# A nanobody at the strands and loops of MsrB

How do you grip a surface that mixes charge, grease and bare backbone? That is the problem posed by our site on peptide methionine sulfoxide reductase MsrB. Nonpolar side chains lie beside polar groups, and any polar group that a binder takes away from water needs a new partner.

Here is the target: MILQERKNKLSPQSYHITQEAGTEPPFTGPHLNEKRDGAFACVVCGQELFSSRAKYDSGSGWPSFYEPVIQDAVNVHEDMSHGMVRTEVICASCEAHLGHVFPDGPKPSGLRFCINGHALEFIPEE

And here is our starting nanobody: EVQLVESGGGLVKPGGSLRLSCAASGFGNGIIFSFWFRQAPGKEREFVSAIGENDSTHYADSVKGRFTISRDNAKNSLYLQMNSLRAEDTAVYYCVTVAALRGILRAYWGQGTLVTVSS

Predicted starting complex, target first:
């Protein structure tokens, strides 16, 4: 399926978040309480972004990860869209907005990738 | 190999000014975002200011209009000009950098510099 067809099939929530740099309200999105082993992929292009092994409970109200599956799975850059300092995280393959990264995370990275659940598809491990 | 060293902290009276510096070494061109955070005794670390790749600046509401973040890329240095200091600004101030080194993104924190605002 070509990228534009995948974008056209996104739910309104996933479209707003990934294509319009939206943020879901805290504690409302999917995957927050997902504890099974598996992978979290970009809902737009299907690229694997995060592993369940890097997921942790931050108390923030959004799915949180301390690192991506590989460093090149995401890019980070400045986000000014809400009048607050944010370091935007985007999918490196399709540029979908995913969420933000903060320097207050756990070892080993020291980072907290705070990711909208509607930007992710969970793929359970067998 | 990487290092963040803060300086410029000290004792100052209310209404006074201080300029904090942070020397960054070992990062090459890998720095993406730089921050000042602070931690008052018995409190959580809190955001003070940030500067992004395009020199855009951001401030916590409690310091807007009084503090100015800046950067000198040639010297790999980050600065915080603090004016109109108040007792509430008393804290250890940390230089914080999010950087990618050899493709690995991490947060790096300096050791901190103490600012005391007291009569």
């Amino acid at each position: 399926m070509i990228l534009q067809e995948r974008k056209n099939k996104l739910s309104p929530q996933s479209y707003h978040i990934t294509q319009e740099a939206g943020t879901e309200p805290p504690f409302t999105g999917p995957h927050l309480n997902e504890k099974r082993d598996g992978a979290f992929a970009c809902v737009v292009c299907g690229q694997e972004l995060f592993s369940s092994r890097a997921k942790y409970d931050s108390g923030s109200g959004w799915p949180s990860f301390y690192e991506p599956v590989i460093q090149d799975a995401v890019n980070v850059h400045e986000d000014m869209s809400h009048g607050m300092v944010r370091t935007e995280v985007i999918c490196a393959s399709c540029e979908a907005h995913l969420g933000h990264v903060f320097p207050d995370g756990p070892k080993p990275s020291g980072l907290r990738f705070c990711i909208n659940g509607h930007a992710l598809e969970f793929i359970p491990e067998e | 190999e990487v290092q963040l060293v803060e300086s410029g902290g000290g004792l100052v009276k209310p209404g006074g000014s201080l300029r904090l510096s942070c020397a960054a070494s070992g990062f090459g061109n890998g720095i993406i975002f730089s921050f000042w955070f602070r931690q008052a005794p018995g409190k959580e670390r809190e955001f003070v200011s940030a500067i992004g790749e395009n020199d855009s600046t951001h401030y916590a509401d409690s310091v807007k209009g009084r503090f100015t973040i800046s950067r000198d890329n040639a010297k790999n240095s980050l600065y915080l000009q603090m004016n109109s200091l108040r007792a509430e600004d008393t804290a250890v101030y940390y230089c914080v950098t999010v950087a990618a080194l050899r493709g690995i993104l991490r947060a790096y924190w300096g050791q901190g510099t103490l600012v005391t605002v007291s009569s």

Numbering runs sequentially along each chain, rather than following an antibody scheme. Every structure and outcome I describe comes from a model, and none has been measured.

The target offers a strand region with V76, E78, R86, T87 and F113, a loop carrying M80, M84 and V85, another running through P103, S109 and L111, and Q71 on a helix. We take the variants in order, comparing each with the best design so far.

## CDR2 and the surface around E78 and M80

We begin with H58Y, in the binder's CDR2. Compared with the starting design, this variant shows a predicted loss of affinity. Histidine rests against the target's M80 and V85, whereas the model cannot place the tyrosine variant with confidence. The larger ring may fit poorly, but we have no reliable contacts to tell us. We keep H58.

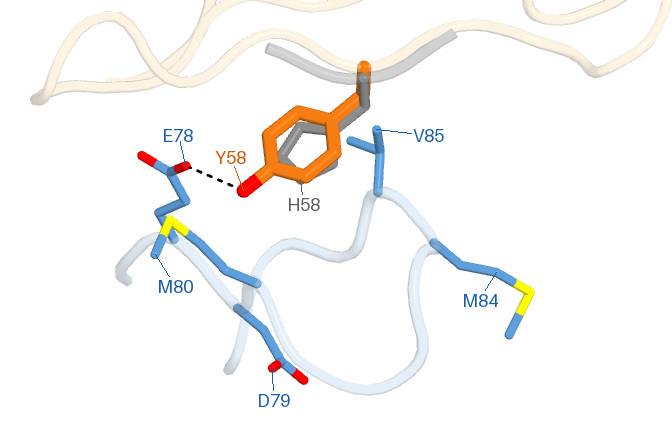
The binder's H58Y mutation is shown with target residues E78, D79, M80, M84 and V85, with the old side chain gray, the new one orange and the target's residues blue. In every panel, a dashed line is a polar contact in that particular model; the text goes by what most predictions agree on, which may be fewer bonds.

In the same loop we try N54S, and our model suggests that it enhances recognition of the target. Asparagine only grazes the target's E78. Serine hydrogen-bonds to it through both backbone and side chain. A short hydroxyl group and a neighboring backbone amide are a familiar way to hold a carboxylate, which plausibly explains the gain. We carry S54 forward.

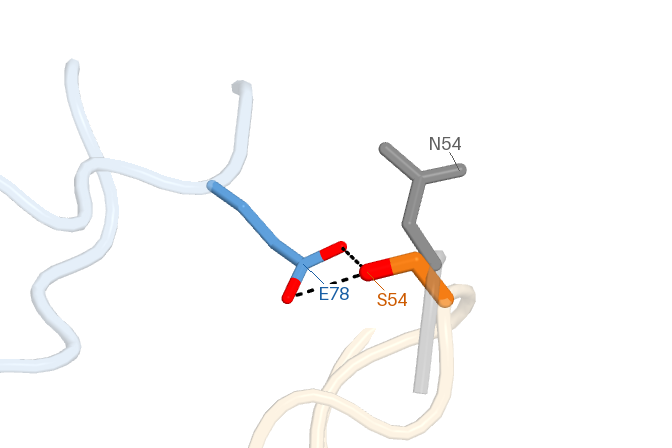
N54S in the binder is shown beside the target's E78.

## CDR3 and the surface around Q71

Now we cross to CDR3. Following I104L, predicted binding is reduced. Both isoleucine and leucine lean on the target's Q71, so the contacts do not explain the difference between these isomers. I104 stays.

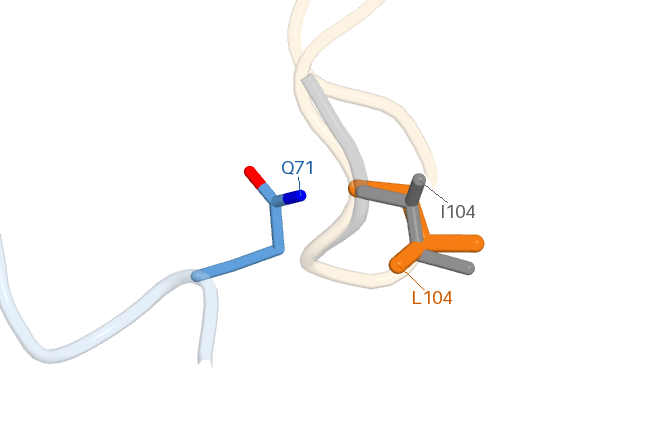
I104L in the binder is shown beside the target's Q71.

Next comes a charge reversal, R106E. Against the best design so far, it shows essentially no change in predicted affinity. Arginine brushes the target's P108, S109 and L111, while glutamate settles against S109. I infer that charge matters little at this lightly engaged position, and we retain R106.

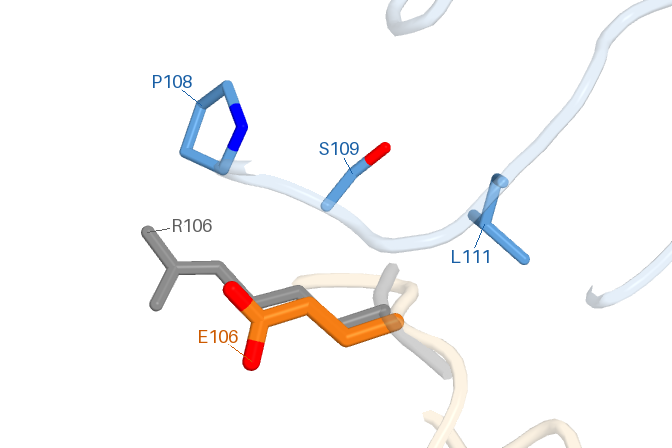
R106E is shown with target residues P108, S109 and L111.

What about A100R, also in CDR3? The model suggests that it greatly enhances recognition. Yet alanine has no lasting contact with the target, and arginine merely skims Q71. The target's neighboring D72 is acidic, so electrostatic attraction is a possibility, but the contacts do not account for a gain this large. R100 joins the design.

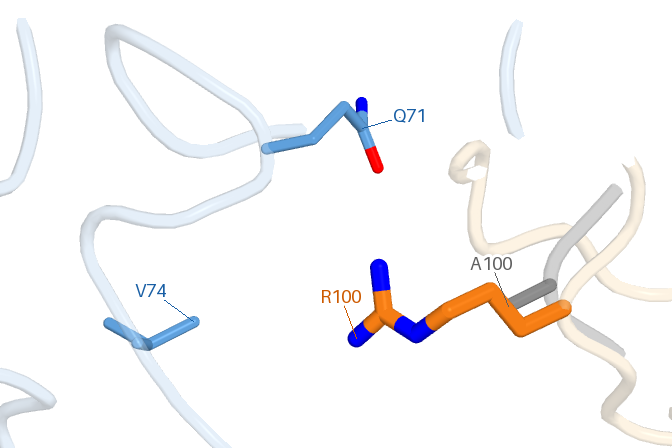
A100R is shown with target residues Q71 and V74.

Further along the loop, following L105H, modelled binding is reduced. Leucine lies against the target's V76 and L111 while its backbone hydrogen-bonds to Q71. Histidine keeps that bond and the V76 contact, and adds a hydrogen bond to Q71, but loses L111.

Elsewhere, the binder's I32 meets V76, its A107 meets L111, and its R100 forms a salt bridge with D72. So added contacts need not add up to a better design. Perhaps a polar ring costs too much among these nonpolar neighbors. We keep leucine.

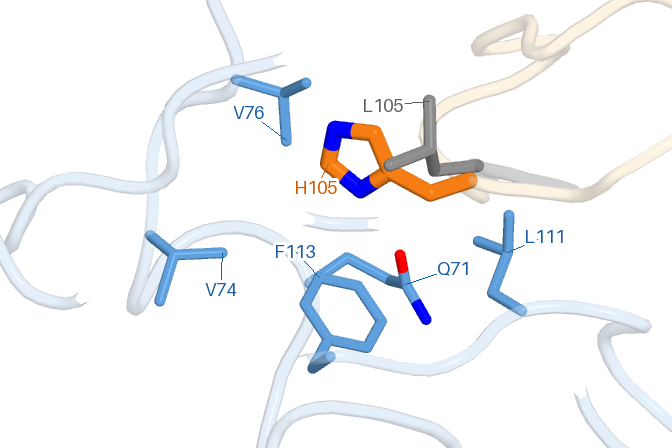
L105H is shown with target residues Q71, V74, V76, L111 and F113.

## CDR2 and CDR1 along the strands

Back in CDR2, the binder carrying S54F shows a predicted loss of affinity relative to the best design so far. Serine's hydrogen bonds to the target's E78 disappear, leaving only a glancing contact. Phenylalanine has no hydroxyl to offer, and asparagine did not make these bonds either, so the position seems to favor a donor of the right length. S54 stays.

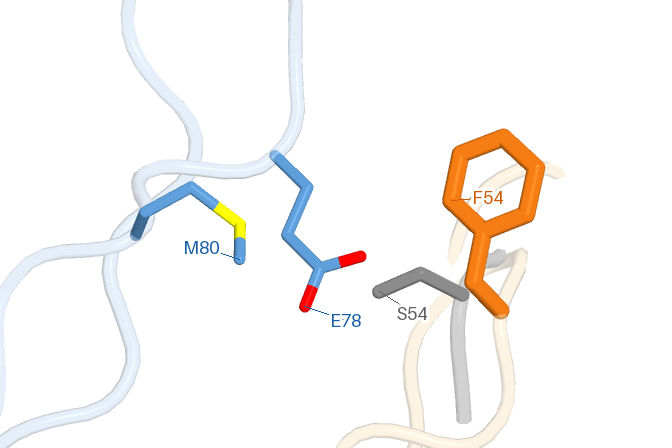
S54F is shown with target residues E78 and M80.

In CDR1 we try F33R, which our model suggests has little effect on recognition. Phenylalanine covers the target's H77, E78 and T87. Arginine instead lies against V85 and hydrogen-bonds to its backbone, while the binder's L105 loses touch with V76. This looks like a roughly even trade, and we do not adopt it.

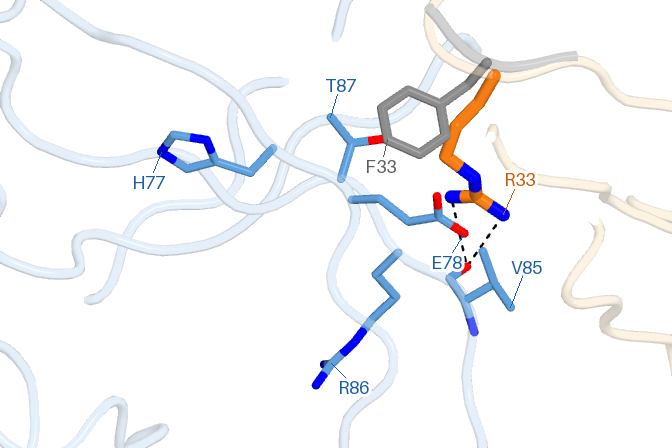
F33R is shown with target residues H77, E78, V85, R86 and T87.

## CDR3 against S109 and L111

Following A107P in CDR3, predicted binding is sharply reduced. Alanine sits against the target's P103 and G110 and makes a backbone-to-backbone hydrogen bond with S109. Proline preserves that packing and even adds L111, but the hydrogen bond is gone. Remember that proline has no amide hydrogen to donate, and that it restricts the backbone's shape. Either could break this pairing, so losing it is the likely cost. We keep A107.

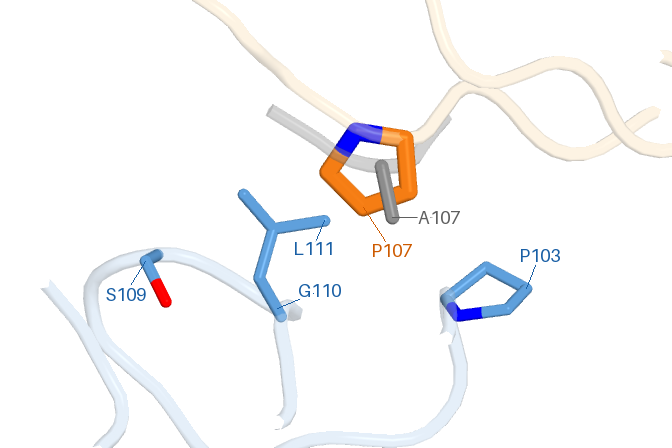
A107P is shown with target residues P103, S109, G110 and L111.

The next variant carries L105V, and beside the best design so far it shows a large loss of computed affinity. The backbone bond to the target's Q71 and the contact with L111 survive, but V76 is no longer reached. A new contact between the binder's A50 and the target's V85 does not compensate. Valine is shorter and branches closer to the backbone, which suggests that this position needs reach as well as nonpolar character. Leucine remains.

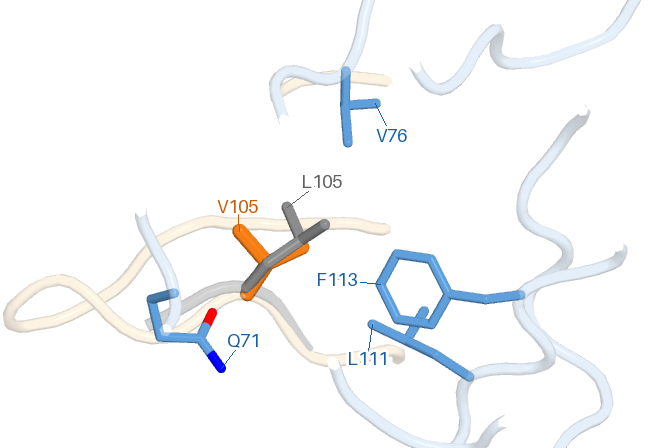
L105V is shown with target residues Q71, V76, L111 and F113.

## CDR1 and the stretch from V85 to T87

We return to CDR1 with F33E, and the model suggests that it strongly enhances recognition. In place of the ring's contacts with the target's H77, E78 and T87, glutamate lies along R86 and hydrogen-bonds to both the backbone and side chain of T87. The gain comes even though the binder's S56 loses its hydrogen bond to E78, and its L105 shifts from V76 to F113. A flexible, unbranched chain may simply follow this strand better than a ring does. We carry E33 forward.

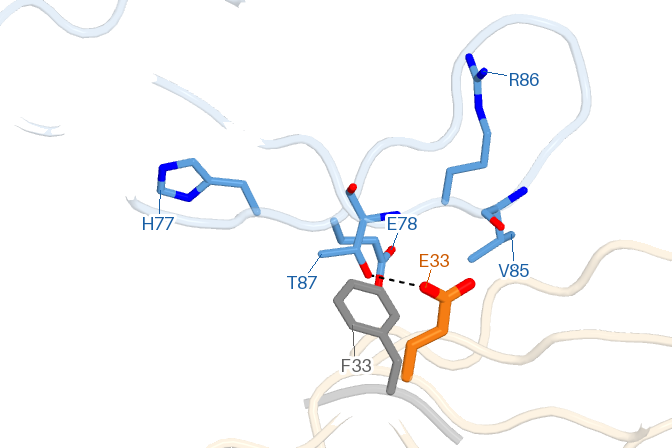
F33E is shown with target residues H77, E78, V85, R86 and T87.

At the same position, following E33M, predicted binding is essentially unaltered. Methionine gives up the T87 hydrogen bonds and rests on the target's V85 and R86. So negative charge is apparently not required. What glutamate and methionine share, and phenylalanine and arginine lack, is packing against R86, which makes that contact a reasonable explanation. We stay with E33.

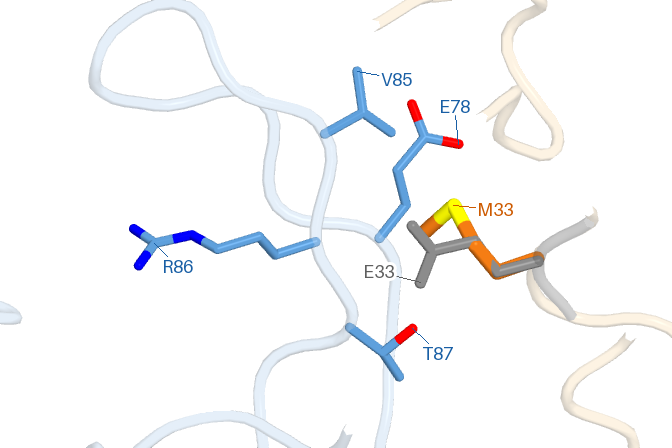
E33M is shown with target residues E78, V85, R86 and T87.

## CDR3 across F113 and P103

Now consider L105F. Compared with the best design so far, this binder shows about the same predicted affinity. Phenylalanine keeps the backbone bond to the target's Q71 and the contact with F113, exchanging L111 for V74 and V76. The binder's I32 also picks up V76 and T87, and its E33 picks up V85. Taken with histidine and valine, this suggests that a sufficiently large nonpolar side chain serves here. We retain L105.

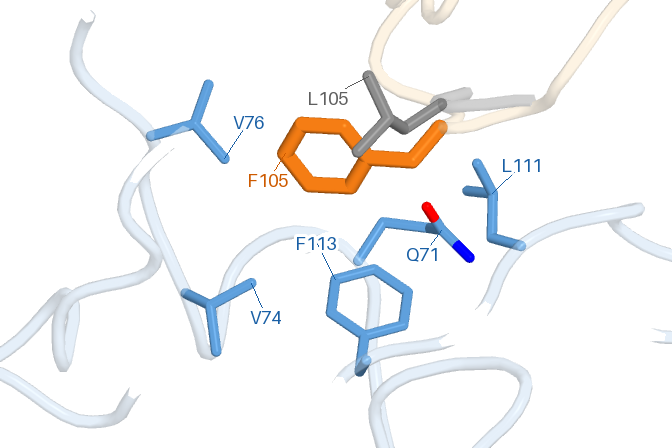
L105F is shown with target residues Q71, V74, V76, L111 and F113.

Earlier in CDR3 comes V98F, which our model suggests hinders recognition. Valine touches the target's P103 and L111. Phenylalanine keeps both and extends to T87, V101 and F102, but the binder's L105 loses F113. The ring may win its contacts by crowding a neighbor out of place. We keep V98.

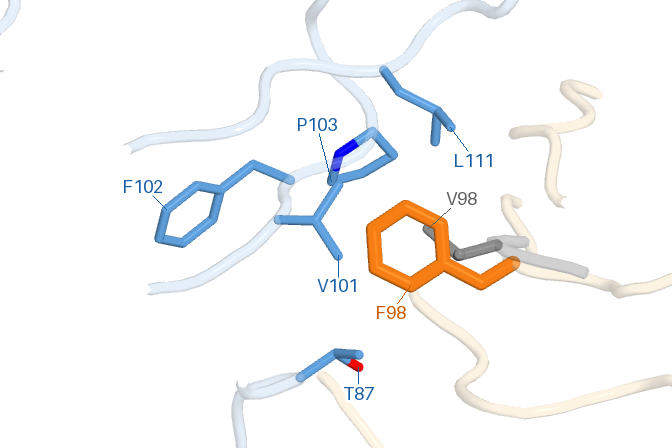
V98F is shown with target residues T87, V101, F102, P103 and L111.

Following V96Y, at the base of the loop, modelled binding is greatly reduced. Valine nestles against the target's P103, as do the binder's F35, F37 and V98. The tyrosine variant yields no trustworthy placement, so crowding in this cluster is only a guess. V96 stays.

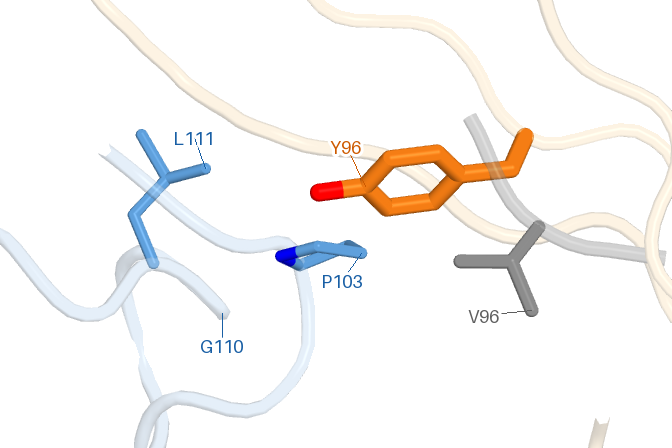
V96Y is shown with target residues P103, G110 and L111.

## The interface as a whole

The best design overall carries N54S, A100R and F33E. It ranks far above the start in the predictions, and its interface is modelled with confidence.

Here is its sequence: EVQLVESGGGLVKPGGSLRLSCAASGFGNGIIESFWFRQAPGKEREFVSAIGESDSTHYADSVKGRFTISRDNAKNSLYLQMNSLRAEDTAVYYCVTVARLRGILRAYWGQGTLVTVSS

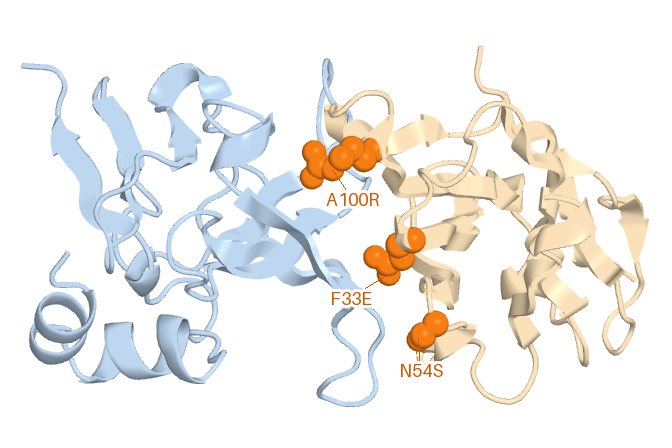
The whole final complex is shown with the target pale blue, the binder pale orange and the side chains that differ from the start as orange spheres.

So what does this target want? Along the strands, the predictions favor a small hydrogen-bond donor at binder position 54, facing E78, and glutamate or methionine at 33, lying against R86. In CDR3 they favor leucine or phenylalanine at 105 and a backbone at 107 that can pair with the target's S109. They also prefer arginine at 100 and isoleucine at 104, for reasons the contacts leave open, while 106 accepts either charge.

Around the target's P103, the favored design keeps compact valines at 96 and 98, alongside its own F35 and F37 and a hydrogen bond from W109. The predictions advise against bulky rings at binder positions 54, 96 and 98, tyrosine in place of H58, a short or polar side chain at 105, and proline at 107.